# Substitutions in a minibinder against NAC domain-containing 86-like

The target was NAC domain-containing 86-like, from Oleaceae.

Target sequence: MAFYRGGARRVALNLPQGFKFDPTDNEVLFYLKKNILDQHFPANVIPTADVYGTNPDEIPFWEFKDGNGSYWFFFTTKPSGDLVTEDGYWSPIMDAEITDGAKVVGFKRHLVFYQGKMSSGTQTLWNAHEYRVNPRIFTAVELNDGVKNKISNLVVCKIFHMEDDPVTDSDGEI

Starting binder sequence: MEEREREIRIIIYIEDENGDPSIAFLRLEVSSVEELRRRLKALIDALERAGFPISEEEIEEIRKELEKKLEKSE

Computed backbone of the complex, before any changes:
């Protein structure tokens, strides 16, 4: 369902209990495209952080308020090399295409954080989905040098701490 | 018989005084029409407090649409 309202003052949206900010993959790409085009959002729904350069337990999760503590969204810039932090690294385990009908509109990588040195780290429960737009969704008028650079480098990361299936220990129960 | 939670997705599109949009893609899980009505009232109240009053006509339309979606199986 869509709910539309115009002409009102800009406000922070304080979600009541039971509601989460939880876009679909395609809706995440909508936010990313808007950000790449410098089309301002009046609300600070998705903050910016250095996801790939920061140990997951040090990421400023308090800046993302609407995920109910289960996941966090951040805009981040991809580094020019390996995804390393002081204590570990992110490693891709799966790539997928995001489609709208028959068209590939973007891409999603599933990343897992490993603690330790590259290629010899210990898998943690920290996971992320990295979202990247397909450049083909932009018109020729939209594609200037600044936009092309952002398409290559700017992503959204959905960070989450994956629980085993079964439920975690008693401290994880509600 | 056990009621299952049902997922409802809500898109909120809000424009400020300059016409600049703010969009929220929300998820709500409910197990009954009664829960849906309670959660929807809370959302409407939050929007009104944030400066986005919703007409009673719009509230009724939203309620009917959401209840219809909740009644659909599978």
């Amino acid at each position: 369902m869509a709910f539309y309202r115009g002409g009102a003052r800009r406000v922070a949206l304080n979600l009541p209990q039971g509601f989460k900010f939880d876009p679909t993959d395609n809706e995440v790409l909508f936010y990313l495209k808007k950000n790449i085009l410098d089309q301002h959002f009046p609300a600070n729904v998705i903050p910016t952080a250095d996801v790939y350069g920061t140990n997951p337990d040090e990421i400023p999760f308090w800046e993302f308020k609407d995920g109910n503590g289960s996941y966090w969204f951040f805009f981040t810039t991809k580094p020019s090399g390996d995804l390393v932090t002081e204590d570990g690294y992110w490693s891709p385990i799966m790539d997928a295409e995001i489609t709208d009908g028959a068209k590939v509109v973007g891409f999603k990588r599933h990343l897992v954080f490993y603690q330790g040195k590259m290629s010899s780290g210990t898998q943690t429960l920290w996971n992320a989905h990295e979202y990247r737009v397909n450049p083909r969704i932009f018109t020729a008028v939209e594609l200037n040098d600044g936009v092309k650079n952002k398409i290559s480098n700017l992503v959204v990361c959905k960070i989450f701490h994956m629980e085993d299936d079964p439920v975690t220990d008693s401290d994880g129960e509600i | 018989m056990e009621e299952r939670e049902r997922e409802i997705r809500i898109i909120i599109y809000i424009e400020d005084e300059n016409g600049d949009p703010s969009i929220a893609f929300l998820r709500l899980e409910v197990s009954s029409v009664e829960e849906l009505r309670r959660r929807l009232k809370a959302l409407i109240d939050a929007l009104e407090r944030a400066g986005f009053p919703i007409s009673e006509e719009e509230i009724e339309e939203i309620r009917k649409e959401l209840e219809k979606k909740l009644e659909k199986s599978e």

Every structure and binding effect described here was predicted by computation, not measured.

## Step 1: E15K/L28F

If I had to sum up the prediction for E15K/L28F in a word, it would be worse. On the binder's second strand, Leu28 had rested against target Gly18 and Phe19, while binder Glu15 only grazed target Arg5. The variant could not be placed reliably, so crowding by the larger ring is just a guess. The starting design remained the incumbent.

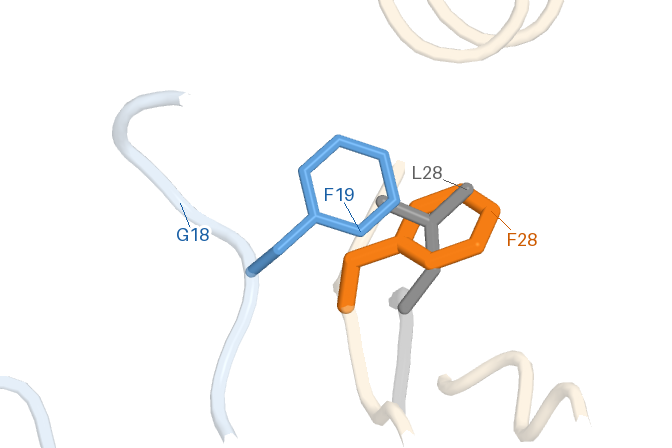
L28F beside target Gly18 and Phe19, with the old side chain gray, the new one orange and target residues blue. Only one of the repeated predictions is pictured each time, with dashes for its possible hydrogen bonds; some don't hold up in repeat predictions, and the text doesn't count them.

## Step 2: A24L/P53N

With A24L/P53N, predicted binding appeared greatly enhanced. Binder Ala24 had hardly reached target Phe21 and Tyr31, whereas leucine met target Pro42. Binder loop position 53 made no lasting contact before or after. The binder shifted, giving up some hydrogen bonds as its Arg9 formed a salt bridge with target Glu27 and its Ile14 reached target Pro42. Leucine plausibly filled a hydrophobic gap, though this step did not separate the substitutions. Both were carried forward in the new incumbent.

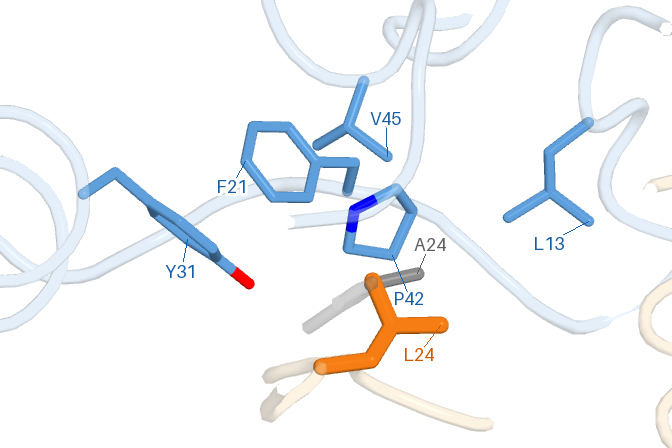
A24L among target Leu13, Phe21, Tyr31 and Pro42.

## Step 3: L47E/A50Y

Introducing L47E/A50Y was predicted to weaken binding severely. Leu47 and Ala50, on the binder's first helix, had both touched target Leu13, and the variant found no convincing placement. A charge and a bulky ring may have been too much for that small nonpolar contact. The incumbent stayed.

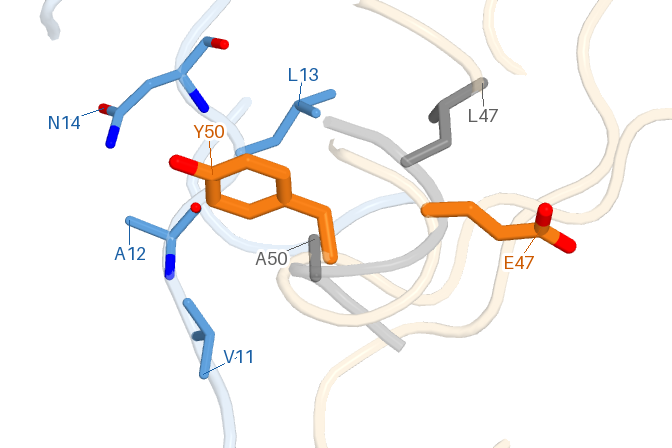
L47E/A50Y laid onto the earlier design's pose, near target Val11, Ala12, Leu13 and Asn14.

## Step 4: R27F/E29F

Bearing R27F/E29F, the binder was predicted to bind with about the same strength. Its positions 27 and 29 kept their backbone hydrogen bonds to target Lys20 and Gly18. The salt bridge from binder Arg27 to target Asp22 gave way to packing, and both new rings lay against target Lys20. Main-chain pairing probably mattered more here than side-chain identity. Neither substitution was kept.

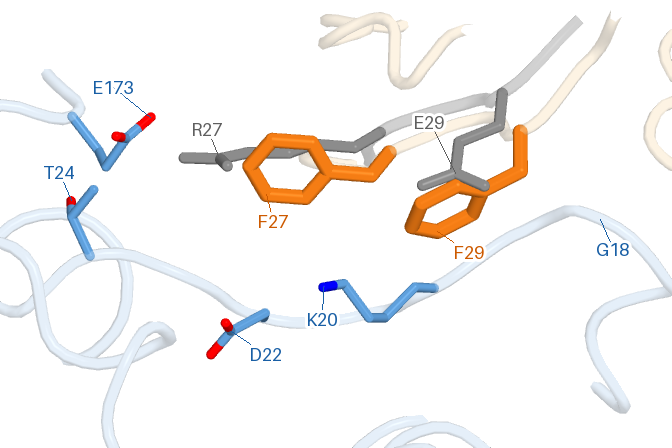
R27F/E29F with target Gly18, Lys20 and Asp22.

## Step 5: R39D/L43I

For R39D/L43I, the computed strength of binding persisted, roughly unchanged. In the binder's first helix, Asp39 lost arginine's hydrogen bond to the backbone of target Gln17 but still touched target Phe19. Binder Ile43 covered target Pro16 and Phe19 as leucine had, and binder Ala46 now reached that proline too. The hydrogen bond was apparently dispensable or compensated for. The incumbent was retained.

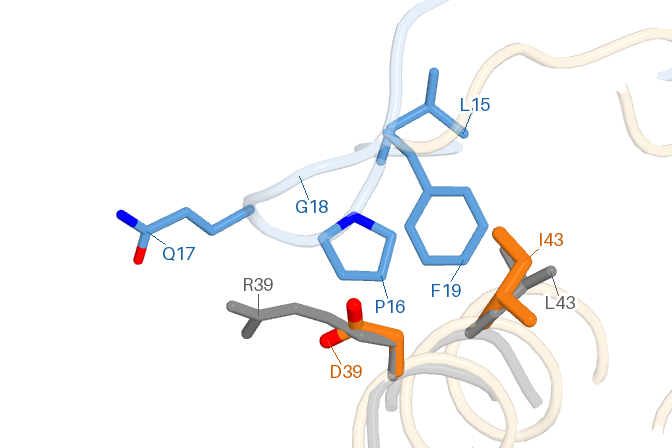
R39D/L43I facing target Pro16, Gln17 and Phe19.

## Step 6: L24H/R39K

My short summary of the prediction for L24H/R39K would be much worse. Binder His24 touched target Leu13 instead of Pro42, and binder Lys39 lost arginine's hold on target Gln17. The binder moved, separating its Ile14 from target Pro42 and its Asp16 and Ser22 from target His40. Since losing the Gln17 bond had been tolerated in step 5, I suspect the polar histidine in a hydrophobic site. The pair was dropped.

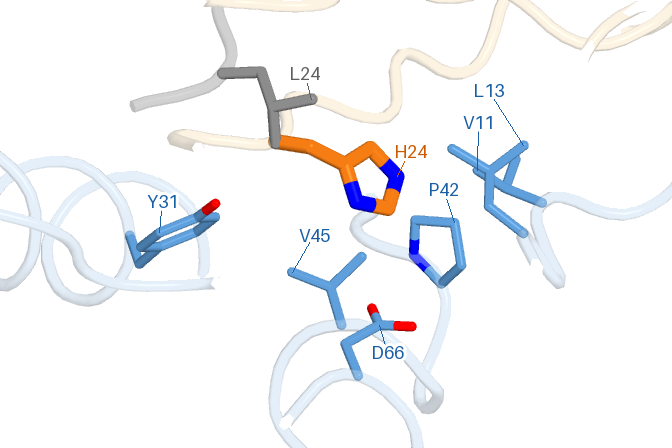
L24H with target Leu13, Tyr31, Pro42 and Val45.

## Step 7: F25M/A42E

In the presence of F25M/A42E, modelled binding appeared diminished. Binder Met25 kept phenylalanine's contacts with target Glu27, Phe30 and Tyr31, and binder Glu42 sat on target Pro16 as alanine had. The contacts did not explain the loss, and the incumbent stood.

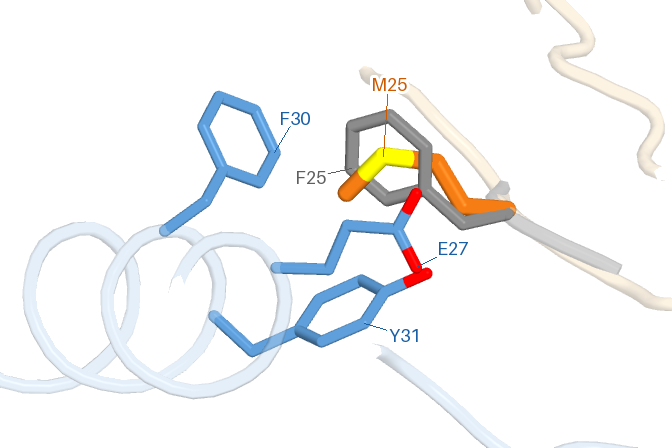
F25M against target Glu27, Phe30 and Tyr31.

## Step 8: L24M/F25E

Once L24M/F25E was introduced, binding was expected to weaken sharply. Binder Leu24 had contacted target Pro42, and binder Phe25 had leaned on the target helix at Glu27, Phe30 and Tyr31. No dependable pose emerged for the variant. Glutamate may have been repelled by target Glu27, although the methionine could also have contributed. Neither was carried forward.

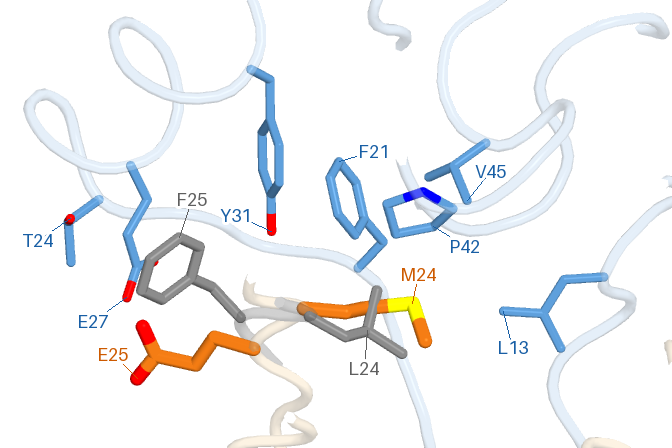
L24M/F25E near target Phe21, Glu27, Tyr31 and Pro42.

## Step 9: L24A/R49V

Carrying L24A/R49V, the binder was predicted to bind far less strongly. Restoring binder Ala24 removed the contact with target Pro42, and the pose shifted, recovering hydrogen bonds of the starting design. Binder Arg49 had only brushed target Val11, and valine made no stable contact. Because binder Asn53 was still present, this pointed to Leu24 as the source of the gain in step 2, though R49V prevented a clean test. The incumbent was unchanged.

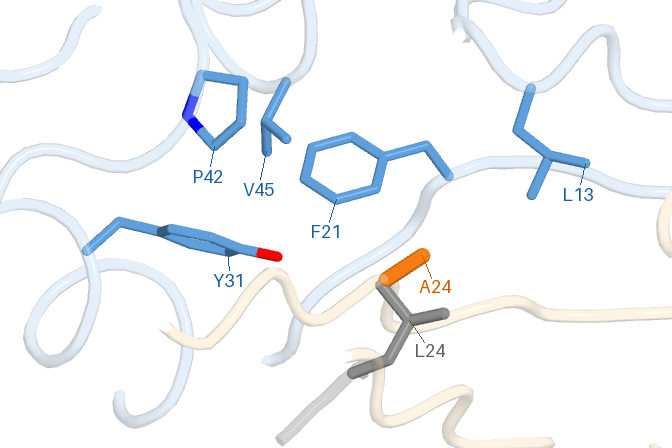
L24A among target Leu13, Phe21, Tyr31 and Pro42.

## Step 10: A50I/F52I

In a word, the prediction for A50I/F52I was worse. Binder Ile50 touched target Leu13 just as alanine had. In the adjoining binder loop, Phe52 had spread across target His40, Phe41 and Pro42, but isoleucine held none of them, presumably lacking the ring's reach and flat face. Binder Asp16 and Ser22 also let go of target His40. The variant was set aside.

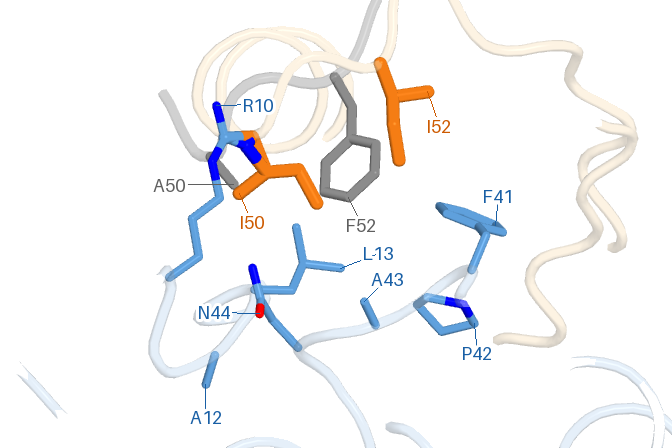
A50I/F52I with target Leu13, Phe41 and Pro42.

## Step 11: F25P/R27M

With F25P/R27M, computed binding appeared much enhanced. Where binder Phe25 had lain against target Phe30 and Tyr31, proline nestled against target Phe21, Asp22 and Pro23, still touching Glu27, and made a backbone hydrogen bond with Asp22. Proline has no amide hydrogen and often disrupts strands, but its carbonyl can accept a bond, and its compact ring may have let the chains approach. Binder Met27 kept the backbone pairing with target Lys20 and packed against target Asp22.

In the shifted pose, binder Arg9 took over the salt bridge to target Asp22, and binder Ile14 and Asp16 reached target Phe41. Neither substitution was tested alone, and both entered the new incumbent.

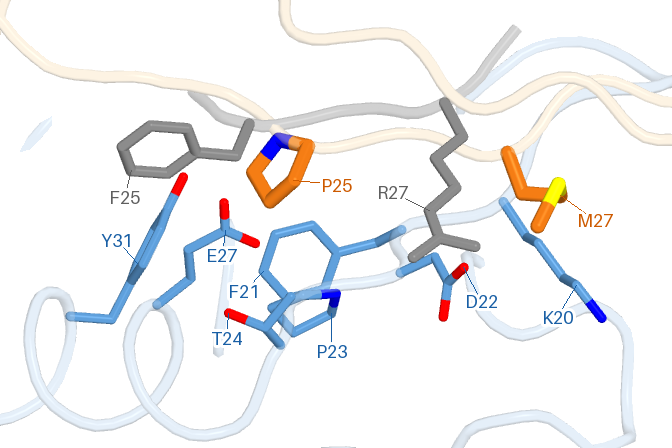
F25P/R27M along target Lys20, Phe21, Asp22, Pro23 and Glu27.

## Step 12: L43M/F52L

Putting L43M/F52L into the binder weakened predicted binding. Binder Met43 preserved leucine's contacts with target Pro16 and Phe19. Binder Leu52 kept target Phe41 and picked up Val11, but lost Pro42 and Ala43. As in step 10, an aliphatic side chain seemed to cover this target loop less well, though methionine may have shared the blame. The incumbent held.

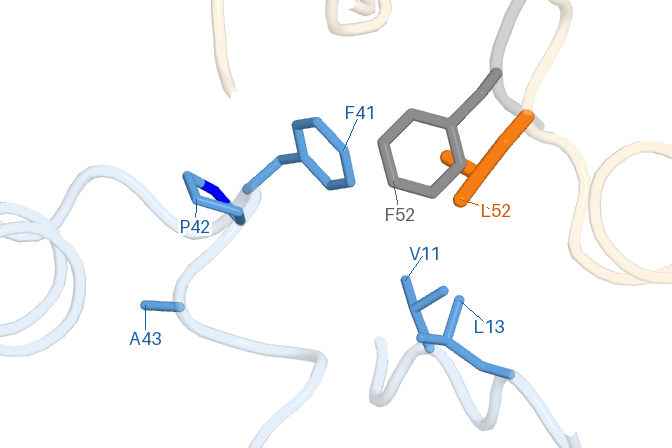
F52L beside target Val11, Phe41, Pro42 and Ala43.

## Step 13: D16N/L43M

Bearing D16N/L43M, the binder bound less strongly in the prediction. Asp16, on its first strand, had formed a salt bridge with target Lys34; neutral asparagine lost it and kept only the contact with target Phe41. Binder Met43 again covered target Pro16 and Phe19. The missing charge was the more obvious suspect, and neither substitution was kept.

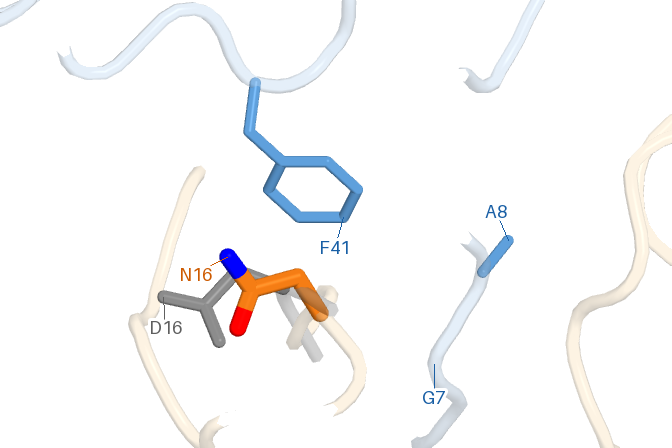
D16N near target Gly7, Ala8 and Phe41, with the old binder laid onto the new pose.

## Step 14: D16N/R49A

For D16N/R49A, the predicted strength of binding shrank. Binder Asn16 again lost target Lys34, while binder position 49 had no persistent contact as either arginine or alanine. Two losses sharing D16N strengthened the inference that the salt bridge mattered. The incumbent remained.

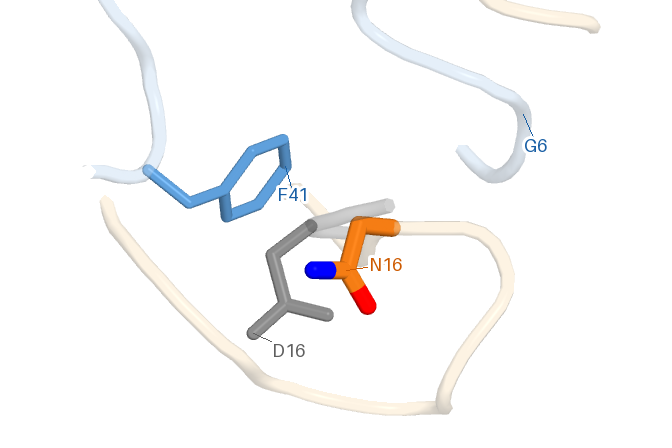
D16N near target Gly6 and Phe41, with the old binder laid onto the new pose.

## Step 15: L24I/L43E

Summed up briefly, L24I/L43E was predicted to be far worse. Binder Leu24 had by now settled against target Leu13 and Phe21, and isoleucine exchanged Phe21 for Pro42. Binder Glu43 kept target Phe19 but lost Pro16. As the pose changed, binder Arg39 and Ala42 also lost their packing on that target loop. A carboxylate on this nonpolar patch was probably costly, though isoleucine's different branching may have mattered too. The pair was not adopted.

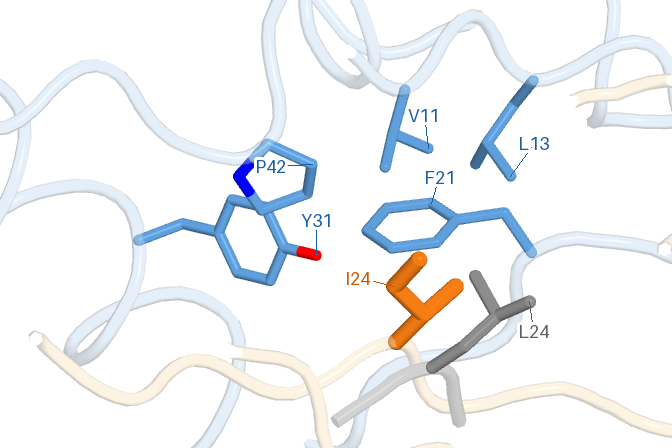
L24I among target Leu13, Phe21 and Pro42, with the old binder laid onto the new pose.

## Step 16: S22W/P25N

In the presence of S22W/P25N, predicted binding appeared diminished. Binder Trp22 kept serine's contacts with target Phe30 and Phe41 and added Tyr31, Lys34 and Pro42. Binder Asn25 retained the backbone bond to target Asp22 and hydrogen-bonded to target Glu27, but lost proline's packing on target Phe21 and Pro23. Binder Phe52 also left target Phe41. The added contacts apparently did not repay those losses, and the incumbent stayed.

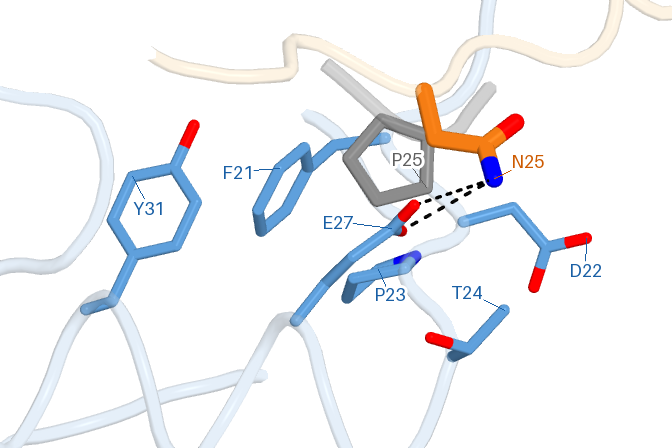
P25N with target Phe21, Asp22, Pro23 and Glu27.

## A24L/F25P/R27M/P53N and what the target wants

The best design was the incumbent from step 11, A24L/F25P/R27M/P53N, predicted to bind far better than the start through a confidently modelled interface.

Final binder sequence: MEEREREIRIIIYIEDENGDPSILPLMLEVSSVEELRRRLKALIDALERAGFNISEEEIEEIRKELEKKLEKSE

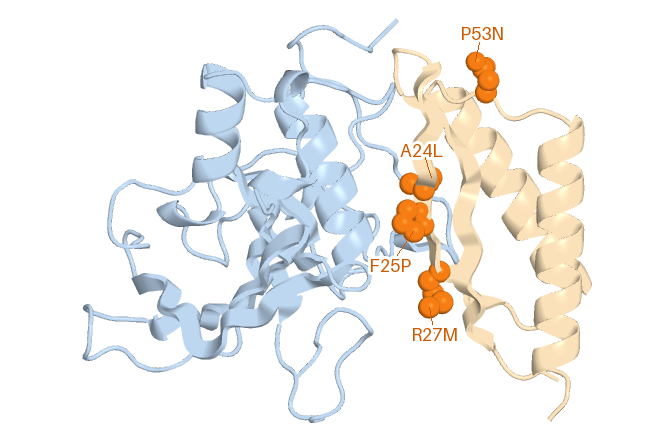
The whole final complex, with the target pale blue, the binder pale orange and side chains that differ from the start as orange spheres.

The predictions favored a binder strand whose positions 25, 27 and 29 paired with the backbone of target Asp22, Lys20 and Gly18. Binder positions 27 and 29 tolerated other side chains, but 24 did best as leucine, against target Leu13 and Phe21, and 25 as proline, introduced together with Met27. Around that strand, they favored an acidic binder residue 16 for target Lys34, an aromatic residue 52 for target Phe41 to Ala43, and nonpolar helix residues 42 and 43 over target Pro16 and Phe19.

Because substitutions came in pairs, each preference is an inference. With that caution, the predictions argued against alanine or histidine at binder position 24, against losing the charge at 16 or the ring at 52, and against glutamate at 25, 42, 43 or 47.